The surface this antibody covers is mostly helical, with a stretch of strand at one side and a flexible-looking, positively charged tail at the C-terminus. It belongs to a phage tail assembly chaperone from Nitrosomonas.

Target: MFKIEQQKTVIWPVPVSIPRDGGRITRSTFDAEFELLPQNEFTAIYQQDGGNDEDLLRRVLVGWQGVADPDGDPFDYSEERRELLIGIPYVRTALVSAYLDCSFGKAAARKN

Starting Fv: VH: QVQLQQWGAGLLKPSETLSLTCGVYGEFNGDYLYSWVRQPPGKRLEWIGEIDYSGSTNYHPSLKSRVTISLDMSKNQFSLNLTSVTAADTAVYFCAREAVTPWEKDIPWGQGTLVTVSS VL: DIQMTQSPSFVSASVGDRVTITCRASQGIEVFLAWYQQKPGKAPKLVIYAAVARGSGVPSRFSGSGSGTEFTLTISSLQPEDFATYYCQHRGSPWSFGQGTKLEIK

Computed backbone of the complex, before any changes:
């Protein structure tokens, strides 16, 4: 039996490409909890004046697991800590890409 | 950041083979598709085809019988061959690298190569 | 193949004007649409991806809207550097480009 879920969140992997000295890239993954928006709500976020990726993430990023601060201590989700994470350009890029994959499908569905 | 540079002969006679190469200065791996696009003078962009990192290709049906796109993984390069050219193949040819997940904020393109097929 | 149809083909406008360009897909493409800016002699530059999201370094005066089959690009206050040709593109395989909209100074 199919049921329409009113509040839908998913745990989704976020692969991050971390810039290092000398132009090297390190890859690491954490899990994000995303609230999936209907297509019209997704587009409406960007249509407000000045709407951007951070506005998207403030709406849809509602949790995470596997994030540590520079000292290696757990960096547990909070709205204040969300602001810090999404302020880091390479993290913000990874989060937006992961959300779009989760919500609209991966390029593998386009290709295969 | 990521740069694509392309090269190849820009003047051809009818029936010759167009051969262009695109060098990728940045990531060159299975996260991307490698594409060729052309633009006849004053006209729209026209997709030619693409190749993924495994070597699998997809070509525009109108060009499929004449087009070959290939990779050289050792040199971070991909190339275009278009056989049996005519004046209709005169265009600026561009290479591009697209992420397989189409959510990139920037798509690197080559600088373009004008290819003229003399009559 | 999905066909992309742009309108208008040509816009004459002044600095400071608001301009809207539309793109229609022959089939539903959800949000798999991009907008490009191209200046003469240059490669196209990504302006909008996912129908609504701005590309890298793109000013906030550029906005995209739409989903499914009908899409718009809006420039809220034209600047001198915005005069160019704009293309919509379905981000499918194959890529499908619109015919372009040339935006010229009045």
């Amino acid at each position: 039996m199919f049921k329409i879920e009113q509040q839908k969140t998913v745990i989704w992997p976020v692969p991050v490409s971390i810039p290092r000295d000398g132009g090297r890239i390190t890859r690491s993954t954490f899990d994000a909890e995303f609230e999936l928006l209907p297509q019209n709500e997704f587009t409406a976020i960007y249509q407000q004046d000045g709407g951007n990726d951070e506005d998207l993430l403030r709406r849809v990023l509602v949790g995470w697991q596997g994030v540590a601060d520079p000292d290696g201590d757990p960096f547990d989700y909070s709205e204040e800590r969300r602001e810090l994470l999404i302020g880091i350009p390479y993290v913000r890029t990874a989060l937006v890409s992961a959300y779009l994959d989760c919500s609209f499908g991966k390029a593998a569905a386009r290709k295969n | 950041q990521v740069q694509l540079q392309q090269w190849g002969a820009g003047l051809l006679k009818p029936s010759e083979t167009l051969s262009l190469t695109c060098g990728v200065y940045g990531e060159f791996n299975g996260d991307y598709l490698y594409s060729w696009v052309r633009q006849p003078p004053g006209k729209r962009l026209e997709w030619i085809g693409e190749i993924d990192y495994s070597g699998s290709t997809n070509y525009h049906p109108s060009l499929k019988s004449r087009v070959t796109i290939s990779l050289d993984m050792s040199k971070n390069q991909f190339s275009l061959n278009l056989t049996s050219v005519t004046a209709a193949d005169t265009a600026v040819y561009f290479c591009a690298r697209e992420a397989v997940t189409p959510w990139e904020k920037d798509i690197p393109w080559g600088q373009g190569t004008l290819v003229t097929v003399s009559s | 193949d999905i066909q992309m149809t742009q309108s208008p083909s040509f816009v004459s406008a002044s600095v400071g004007d608001r301009v809207t360009i539309t793109c229609r897909a022959s089939q539903g493409i959800e949000v798999f649409l991009a907008w490009y800016q191209q200046k003469p002699g240059k490669a196209p530059k990504l302006v909008i991806y996912a129908a609504v999201a701005r590309g890298s370094g793109v000013p906030s005066r550029f906005s995209g809207s739409g989903s499914g089959t009908e899409f718009t690009l809006t420039i809220s206050s034209l600047q001198p550097e915005d005069f160019a040709t704009y293309y919509c593109q379905h981000r499918g395989s194959p890529w499908s480009f619109g015919q372009g909209t040339k935006l010229e100074i009045k």

Structures and outcomes here come from a prediction model, so real binding may differ. Antibody residues are labelled heavy or light and numbered sequentially along each chain; all others belong to the target. Each round edits the best design so far, the incumbent. Edits come in pairs, so their separate effects are uncertain.

Round one combines heavy Pro102Ala and light Val31Tyr. The proline grazes Ala107 and Arg110, while the valine rests against Gln39, Phe42 and Phe104. The pair is predicted to be deleterious. No reliable pose emerges, perhaps because tyrosine is too large for the valine's niche.

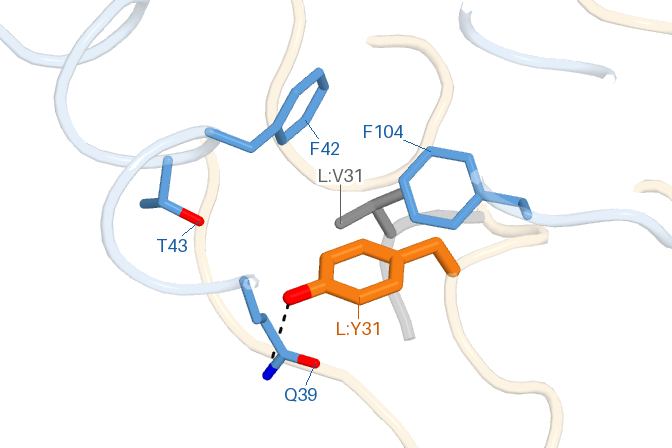
Light Val31Tyr beside Gln39, Phe42, Thr43 and Phe104, with the old side chain gray, the new one orange and the target blue. The close-ups each come from a single predicted structure, whose polar contacts are dashed; some don't hold up in repeat predictions, and the text doesn't count them.

Round two replaces the same proline with heavy Pro102Gly and adds light Ala53Leu, where alanine touches Tyr46. The change is predicted to be beneficial, and this becomes the incumbent. The leucine reaches Phe42 as well as Tyr46, plausibly covering more aromatic surface, while the glycine just brushes Ala107. Light Glu30 gains a salt bridge to Arg110 and light Phe32 meets Phe104, although light Arg54 loses its hydrogen bond to the Gly51 backbone.

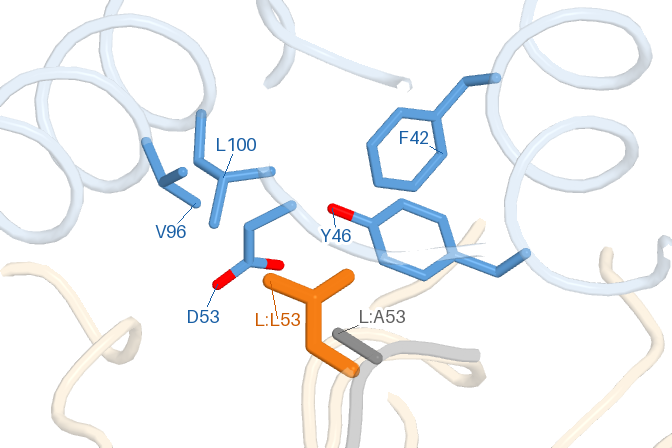
Light Ala53Leu with Phe42, Tyr46, Asp53, Val96 and Leu100.

Round three tries heavy Val100Glu and Thr101Ile in CDR-H3. The old residues form backbone hydrogen bonds with Ala108 and Ala107 respectively, and the threonine lies against Lys106. Together the edits are predicted to be strongly deleterious, leaving no dependable pose. Added charge or bulk may upset this close backbone pairing.

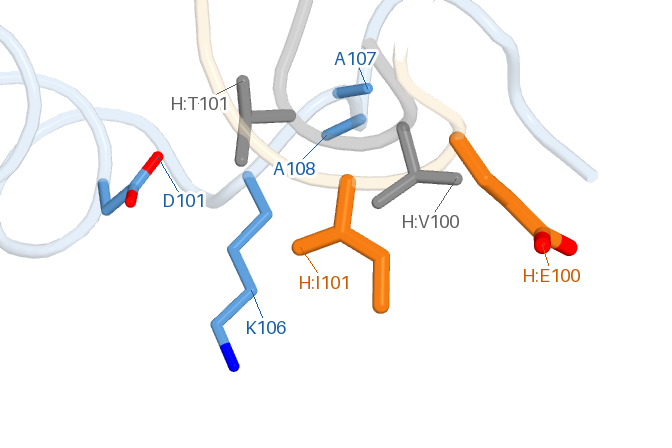
Heavy Val100Glu and Thr101Ile near Asp101, Lys106, Ala107 and Ala108.

In round four, heavy Gly102Ser and light Gly92Tyr replace a glycine that skims Ala107 and another with no lasting contact. The effect is predicted to be deleterious. The serine holds no contact and the tyrosine only grazes Ala109. Arg110 appears to change partners, leaving light Glu30 and Phe32 for heavy Glu50, heavy Glu98 and light Ser93. Those new salt bridges evidently do not compensate.

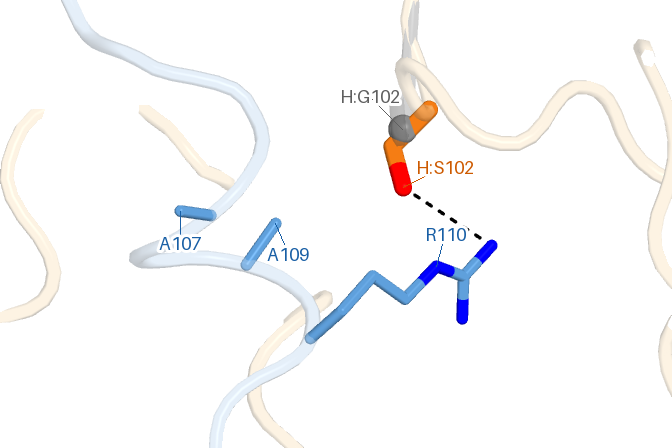
Heavy Gly102Ser near Ala107, Ala109 and Arg110.

Round five pairs heavy Trp103Tyr with light Val31Tyr. The tryptophan lies on Leu100 and Asp101 and hydrogen-bonds to the Gly105 backbone; the valine still meets Gln39, Phe42 and Phe104. This combination is predicted to be strongly deleterious. The model cannot place the antibody with confidence, and tyrosine may reproduce neither the indole's breadth nor its hydrogen-bond geometry.

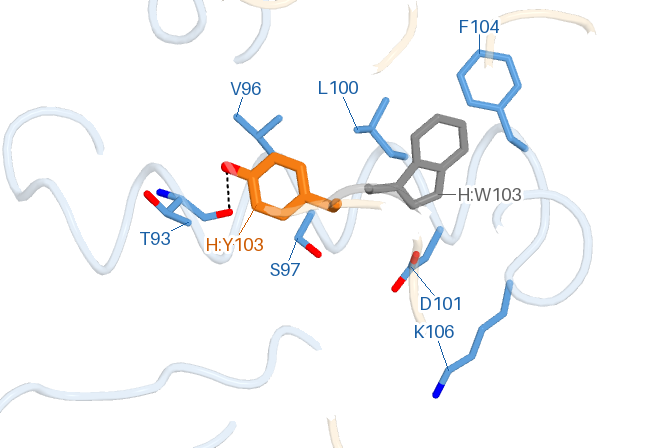
Heavy Trp103Tyr with Ser97, Leu100, Asp101, Phe104 and Lys106.

Round six alters those same contacts through heavy Trp103Val and light Val31Lys. Again the result is predicted to be strongly deleterious, with no trustworthy pose. Valine has no side-chain hydrogen-bond donor, and lysine would bring charge beside the target's phenylalanines; either could be responsible.

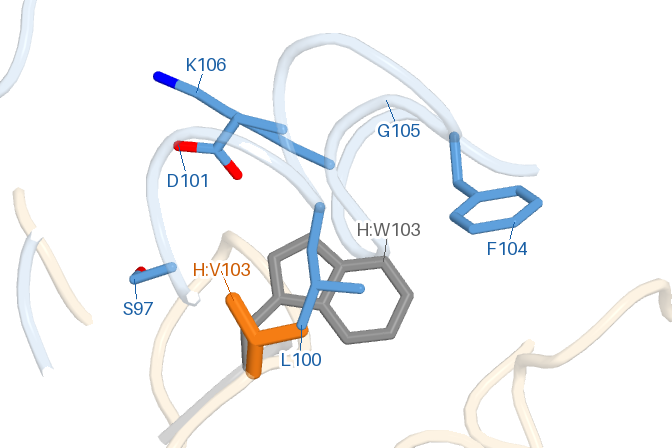
Heavy Trp103Val, overlaid on the incumbent's pose, with Leu100, Asp101, Phe104 and Gly105.

Round seven makes light Glu30Tyr and Tyr49Trp. The glutamate pairs with Arg110, and the framework tyrosine lightly touches Leu100. These edits are predicted to be strongly deleterious. No convincing complex forms, possibly because the charge pair disappears just as a larger ring crowds the interface.

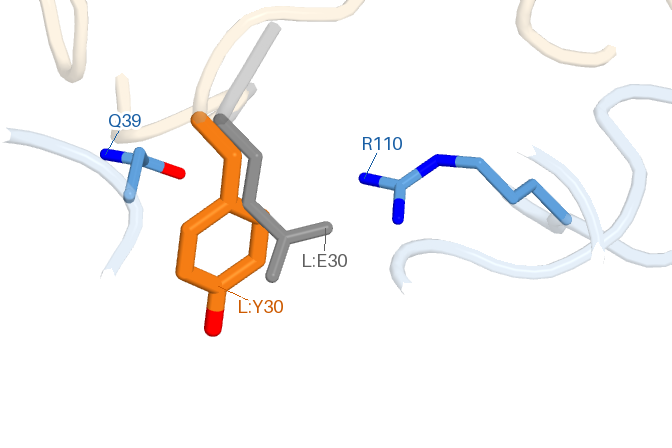
Light Glu30Tyr, overlaid on the incumbent's pose, with Gln39 and Arg110.

Round eight brings heavy Glu27Asp, shortening a salt-bridge partner of Arg27, and light Ser93Glu, where serine shares a backbone hydrogen bond with Asn112. The pair is predicted to be deleterious. Aspartate keeps the salt bridge, but the new glutamate only brushes Asn112, so the lost backbone bond is the likelier cost.

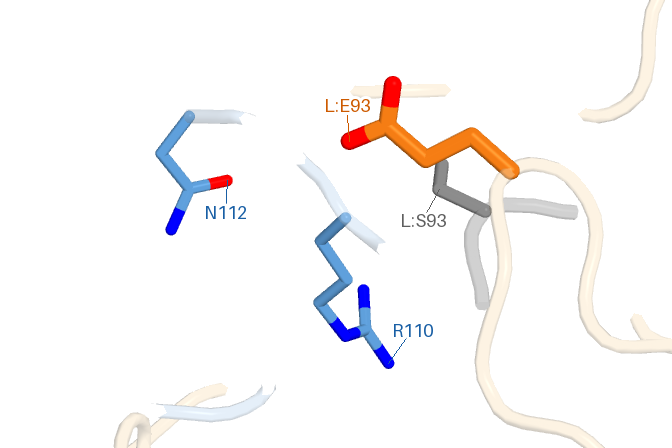
Light Ser93Glu beside Arg110 and Asn112.

Round nine tests light Glu30Thr and Tyr49Thr, replacing Arg110's acidic partner and the ring that skims Leu100. This is predicted to be deleterious. Light Thr30 settles against Gln39, and light Thr49 has no persistent contact. Light Val31 and Ser67 lose interactions with Gln39, and heavy Trp103 leaves Asp101. As in round seven, removing the salt bridge may contribute.

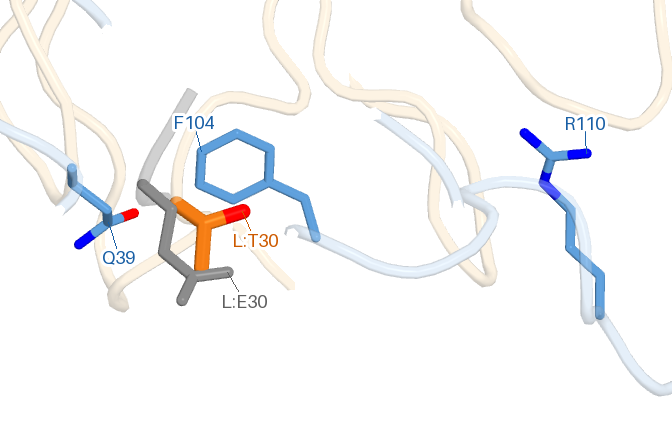
Light Glu30Thr with Gln39, Phe104 and Arg110.

Round ten joins light Ile29Trp, at a position without regular target contact, to light Ser93Gln, where the backbone bonds to Asn112. The outcome is predicted to be strongly deleterious, and the pose is unresolved. The isoleucine probably supports CDR-L1 from within, where tryptophan could distort the loop.

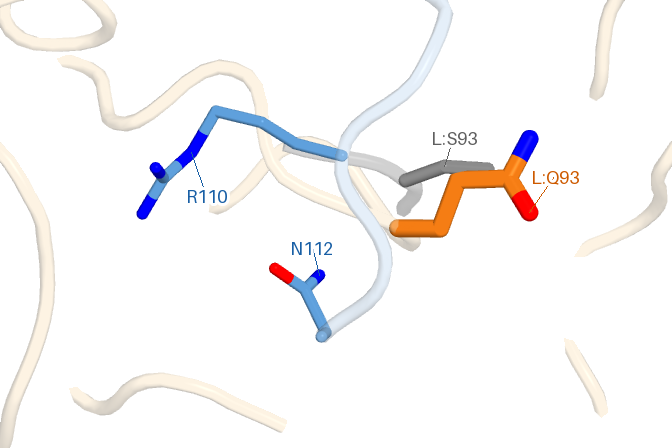
Light Ser93Gln, overlaid on the incumbent's pose, with Arg110 and Asn112.

Round eleven introduces heavy Lys105Asn and light Gly92Asn. The lysine forms a salt bridge with Asp53, whereas the glycine has no stable partner. The pair is predicted to be beneficial and yields a new incumbent. Heavy Asn105 merely grazes Thr93, but light Asn92 hydrogen-bonds to the Ala107 backbone and lies against Arg110. A compact amide seems suited to the tail's exposed backbone. Removing the lysine might also relieve repulsion from Arg92, its neighbour in the starting complex.

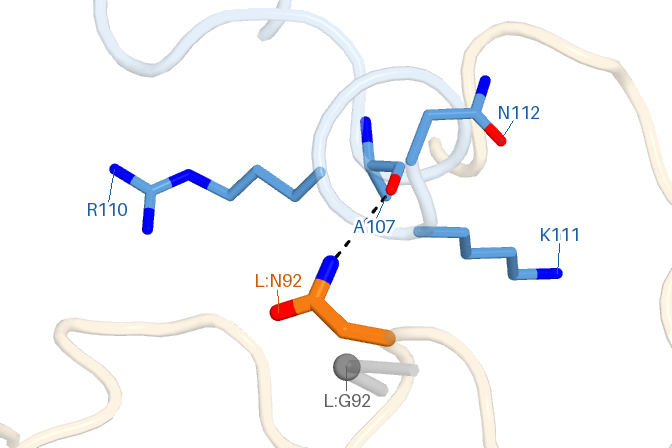
Light Gly92Asn with Ala107, Arg110, Lys111 and Asn112.

Round twelve combines heavy Thr101Ile with light Asn92Leu. Both old residues hydrogen-bond to the Ala107 backbone, and they rest on Lys106 and Arg110 respectively. The exchange is predicted to be deleterious. Isoleucine retains Lys106 and leucine skims Ala109, but neither bonds to Ala107. Arg110 again shifts from light Glu30 and Phe32, now toward heavy Glu98 and light Trp95. This part of the tail seems to prefer polar partners.

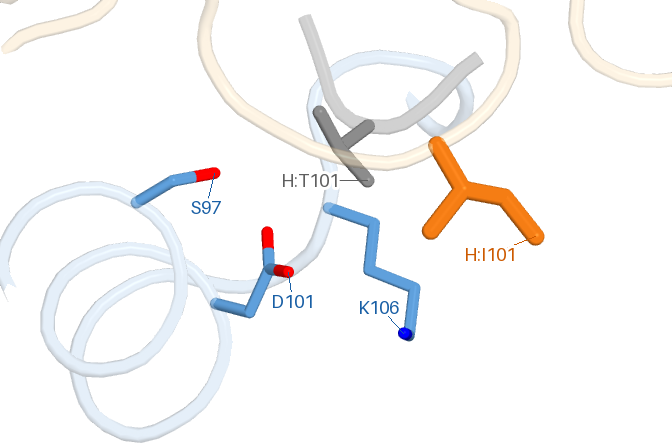
Heavy Thr101Ile near Ser97, Asp101 and Lys106.

Round thirteen makes light Ala50Trp and Ser93Tyr. The alanine sits against Leu100, and the serine now lacks a consistent contact. These substitutions are predicted to be strongly deleterious, with no credible pose. If alanine already reaches the helix, there is probably little room for an indole.

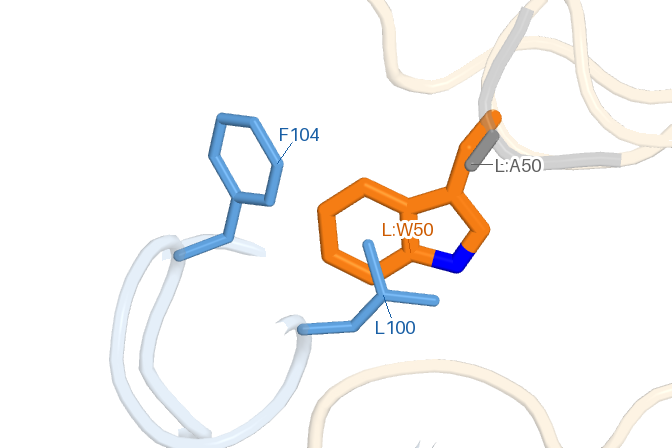
Light Ala50Trp beside Leu100 and Phe104.

In round fourteen, heavy Glu98Thr and light Arg91Ile replace charged residues that have no steady hold on the incumbent's target surface. The change is predicted to be beneficial and is carried forward. The threonine stays out of contact, while the isoleucine meets Ala107. Backbone hydrogen bonds appear from light Ser93 and Pro94 to Asn112, and from heavy Trp103 to Ser97. Shedding the charges may let the tail settle, partly by removing a rival partner for Arg110.

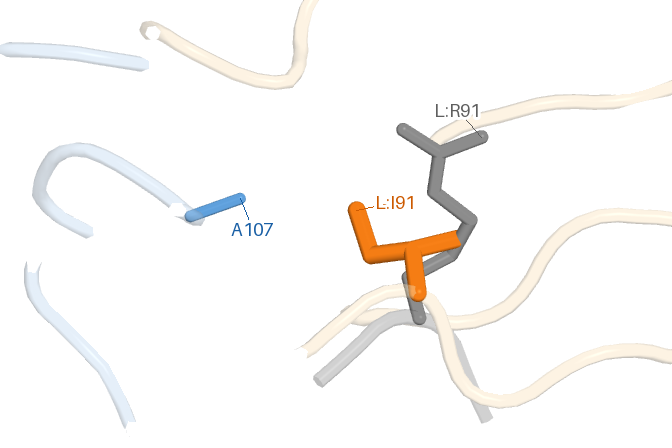
Light Arg91Ile beside Ala107.

Round fifteen tries heavy Asn105Gln, where asparagine grazes Thr93, and light Val31Glu, where valine contacts Gln39 and Phe104. The pair is predicted to be strongly deleterious. Yet the glutamine hydrogen-bonds to Asp53 and Thr93, and the glutamate keeps the valine's contacts while bonding to Gln39. Light Val52 loses Thr43, but the contacts hardly explain so large a drop. Burying a carboxylate against Phe104 is one possible cost.

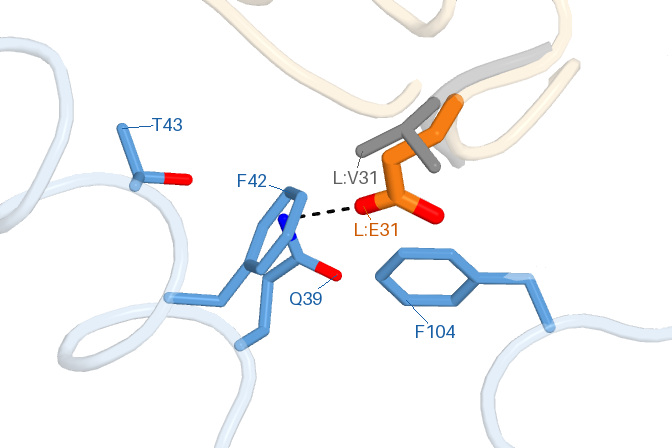
Light Val31Glu with Gln39, Phe42, Thr43 and Phe104.

Round sixteen makes light Leu53Ile and Ile91Thr. The leucine covers Phe42 and Tyr46, and the old isoleucine touches Ala107. The result is predicted to be neutral, so the incumbent stays. Light Ile53 keeps both rings and adds Leu100, whereas light Thr91 loses contact. The tail's links to heavy Val100, heavy Thr101 and light Glu30 also thin out, so gains and losses may cancel.

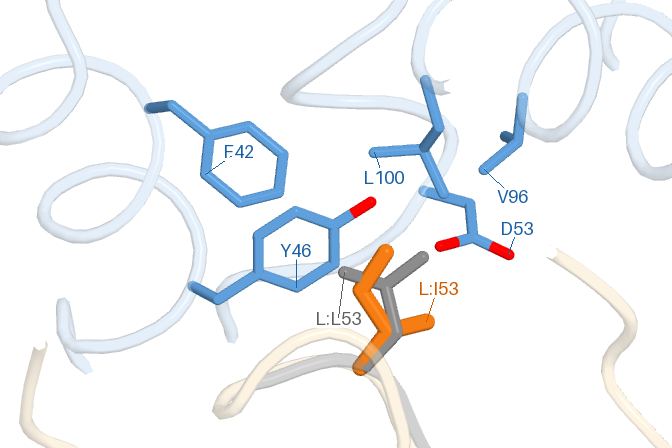
Light Leu53Ile with Phe42, Tyr46, Asp53, Val96 and Leu100.

Round seventeen pairs heavy Leu33Arg, at a residue skimming Ala108, with light Leu53Trp, at the contact with Phe42 and Tyr46. It is predicted to be strongly deleterious, and no pose is well supported. Arginine may repel the basic tail, or tryptophan may overfill the aromatic patch.

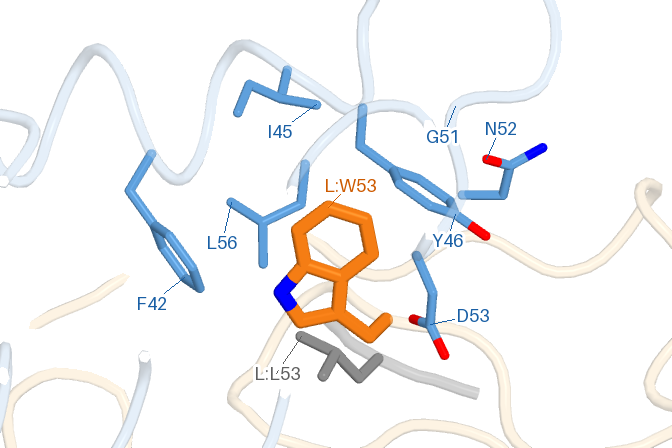
Light Leu53Trp with Phe42, Ile45, Tyr46, Asp53 and Leu56.

Round eighteen repeats light Leu53Trp alongside light Phe32Val, replacing a ring that contacts Phe104, Ala107 and Arg110. This too is predicted to be strongly deleterious, without a reliable pose. The shared tryptophan is suspect, although valine is also unlikely to span what the phenylalanine does.

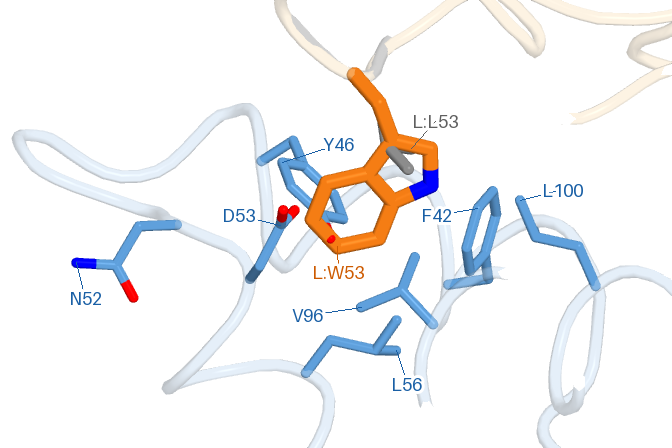
Light Leu53Trp, overlaid on the incumbent's pose, with Phe42, Tyr46, Val96 and Leu100.

The best design is the one from round fourteen, carrying heavy Glu98Thr, Pro102Gly and Lys105Asn with light Ala53Leu, Arg91Ile and Gly92Asn. It is predicted to be far better than the start, and its interface is modelled with confidence.

Final Fv: VH: QVQLQQWGAGLLKPSETLSLTCGVYGEFNGDYLYSWVRQPPGKRLEWIGEIDYSGSTNYHPSLKSRVTISLDMSKNQFSLNLTSVTAADTAVYFCARTAVTGWENDIPWGQGTLVTVSS VL: DIQMTQSPSFVSASVGDRVTITCRASQGIEVFLAWYQQKPGKAPKLVIYAAVLRGSGVPSRFSGSGSGTEFTLTISSLQPEDFATYYCQHINSPWSFGQGTKLEIK

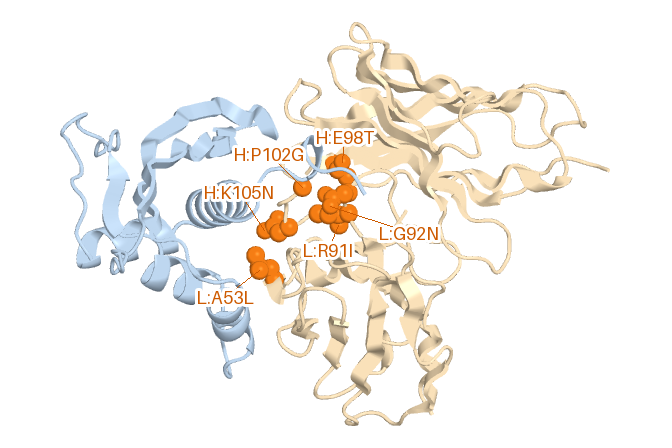
The final complex, with the target pale blue, the antibody pale orange and the changed side chains as orange spheres.

On the helices, the predictions favor closely fitted hydrophobic side chains. Phe42 and Tyr46 take light Val52 and a leucine, or possibly isoleucine, at light 53. Phe104 takes light Val31 and Phe32, and Leu100 takes the small light Ala50 and the broad heavy Trp103.

Along the tail, they favor backbone hydrogen bonds from heavy Val100 and Thr101, an amide at light 92 and a nonpolar residue at light 91 beside Ala107, with light Ser93 and its neighbours holding Asn112. Acidic partners suit the arginines: light Glu30 for Arg110, and heavy Glu27 and Asp31 for Arg27.

With the caution that no edit is tested alone, the predictions argue against large aromatics at light 31, 50 and 53, charge at light 31, replacing heavy Trp103 or light Glu30, and trading the polar residues beside Ala107 for hydrophobic ones. Extra salt bridges and hydrogen bonds alone are no assurance of a better predicted fit.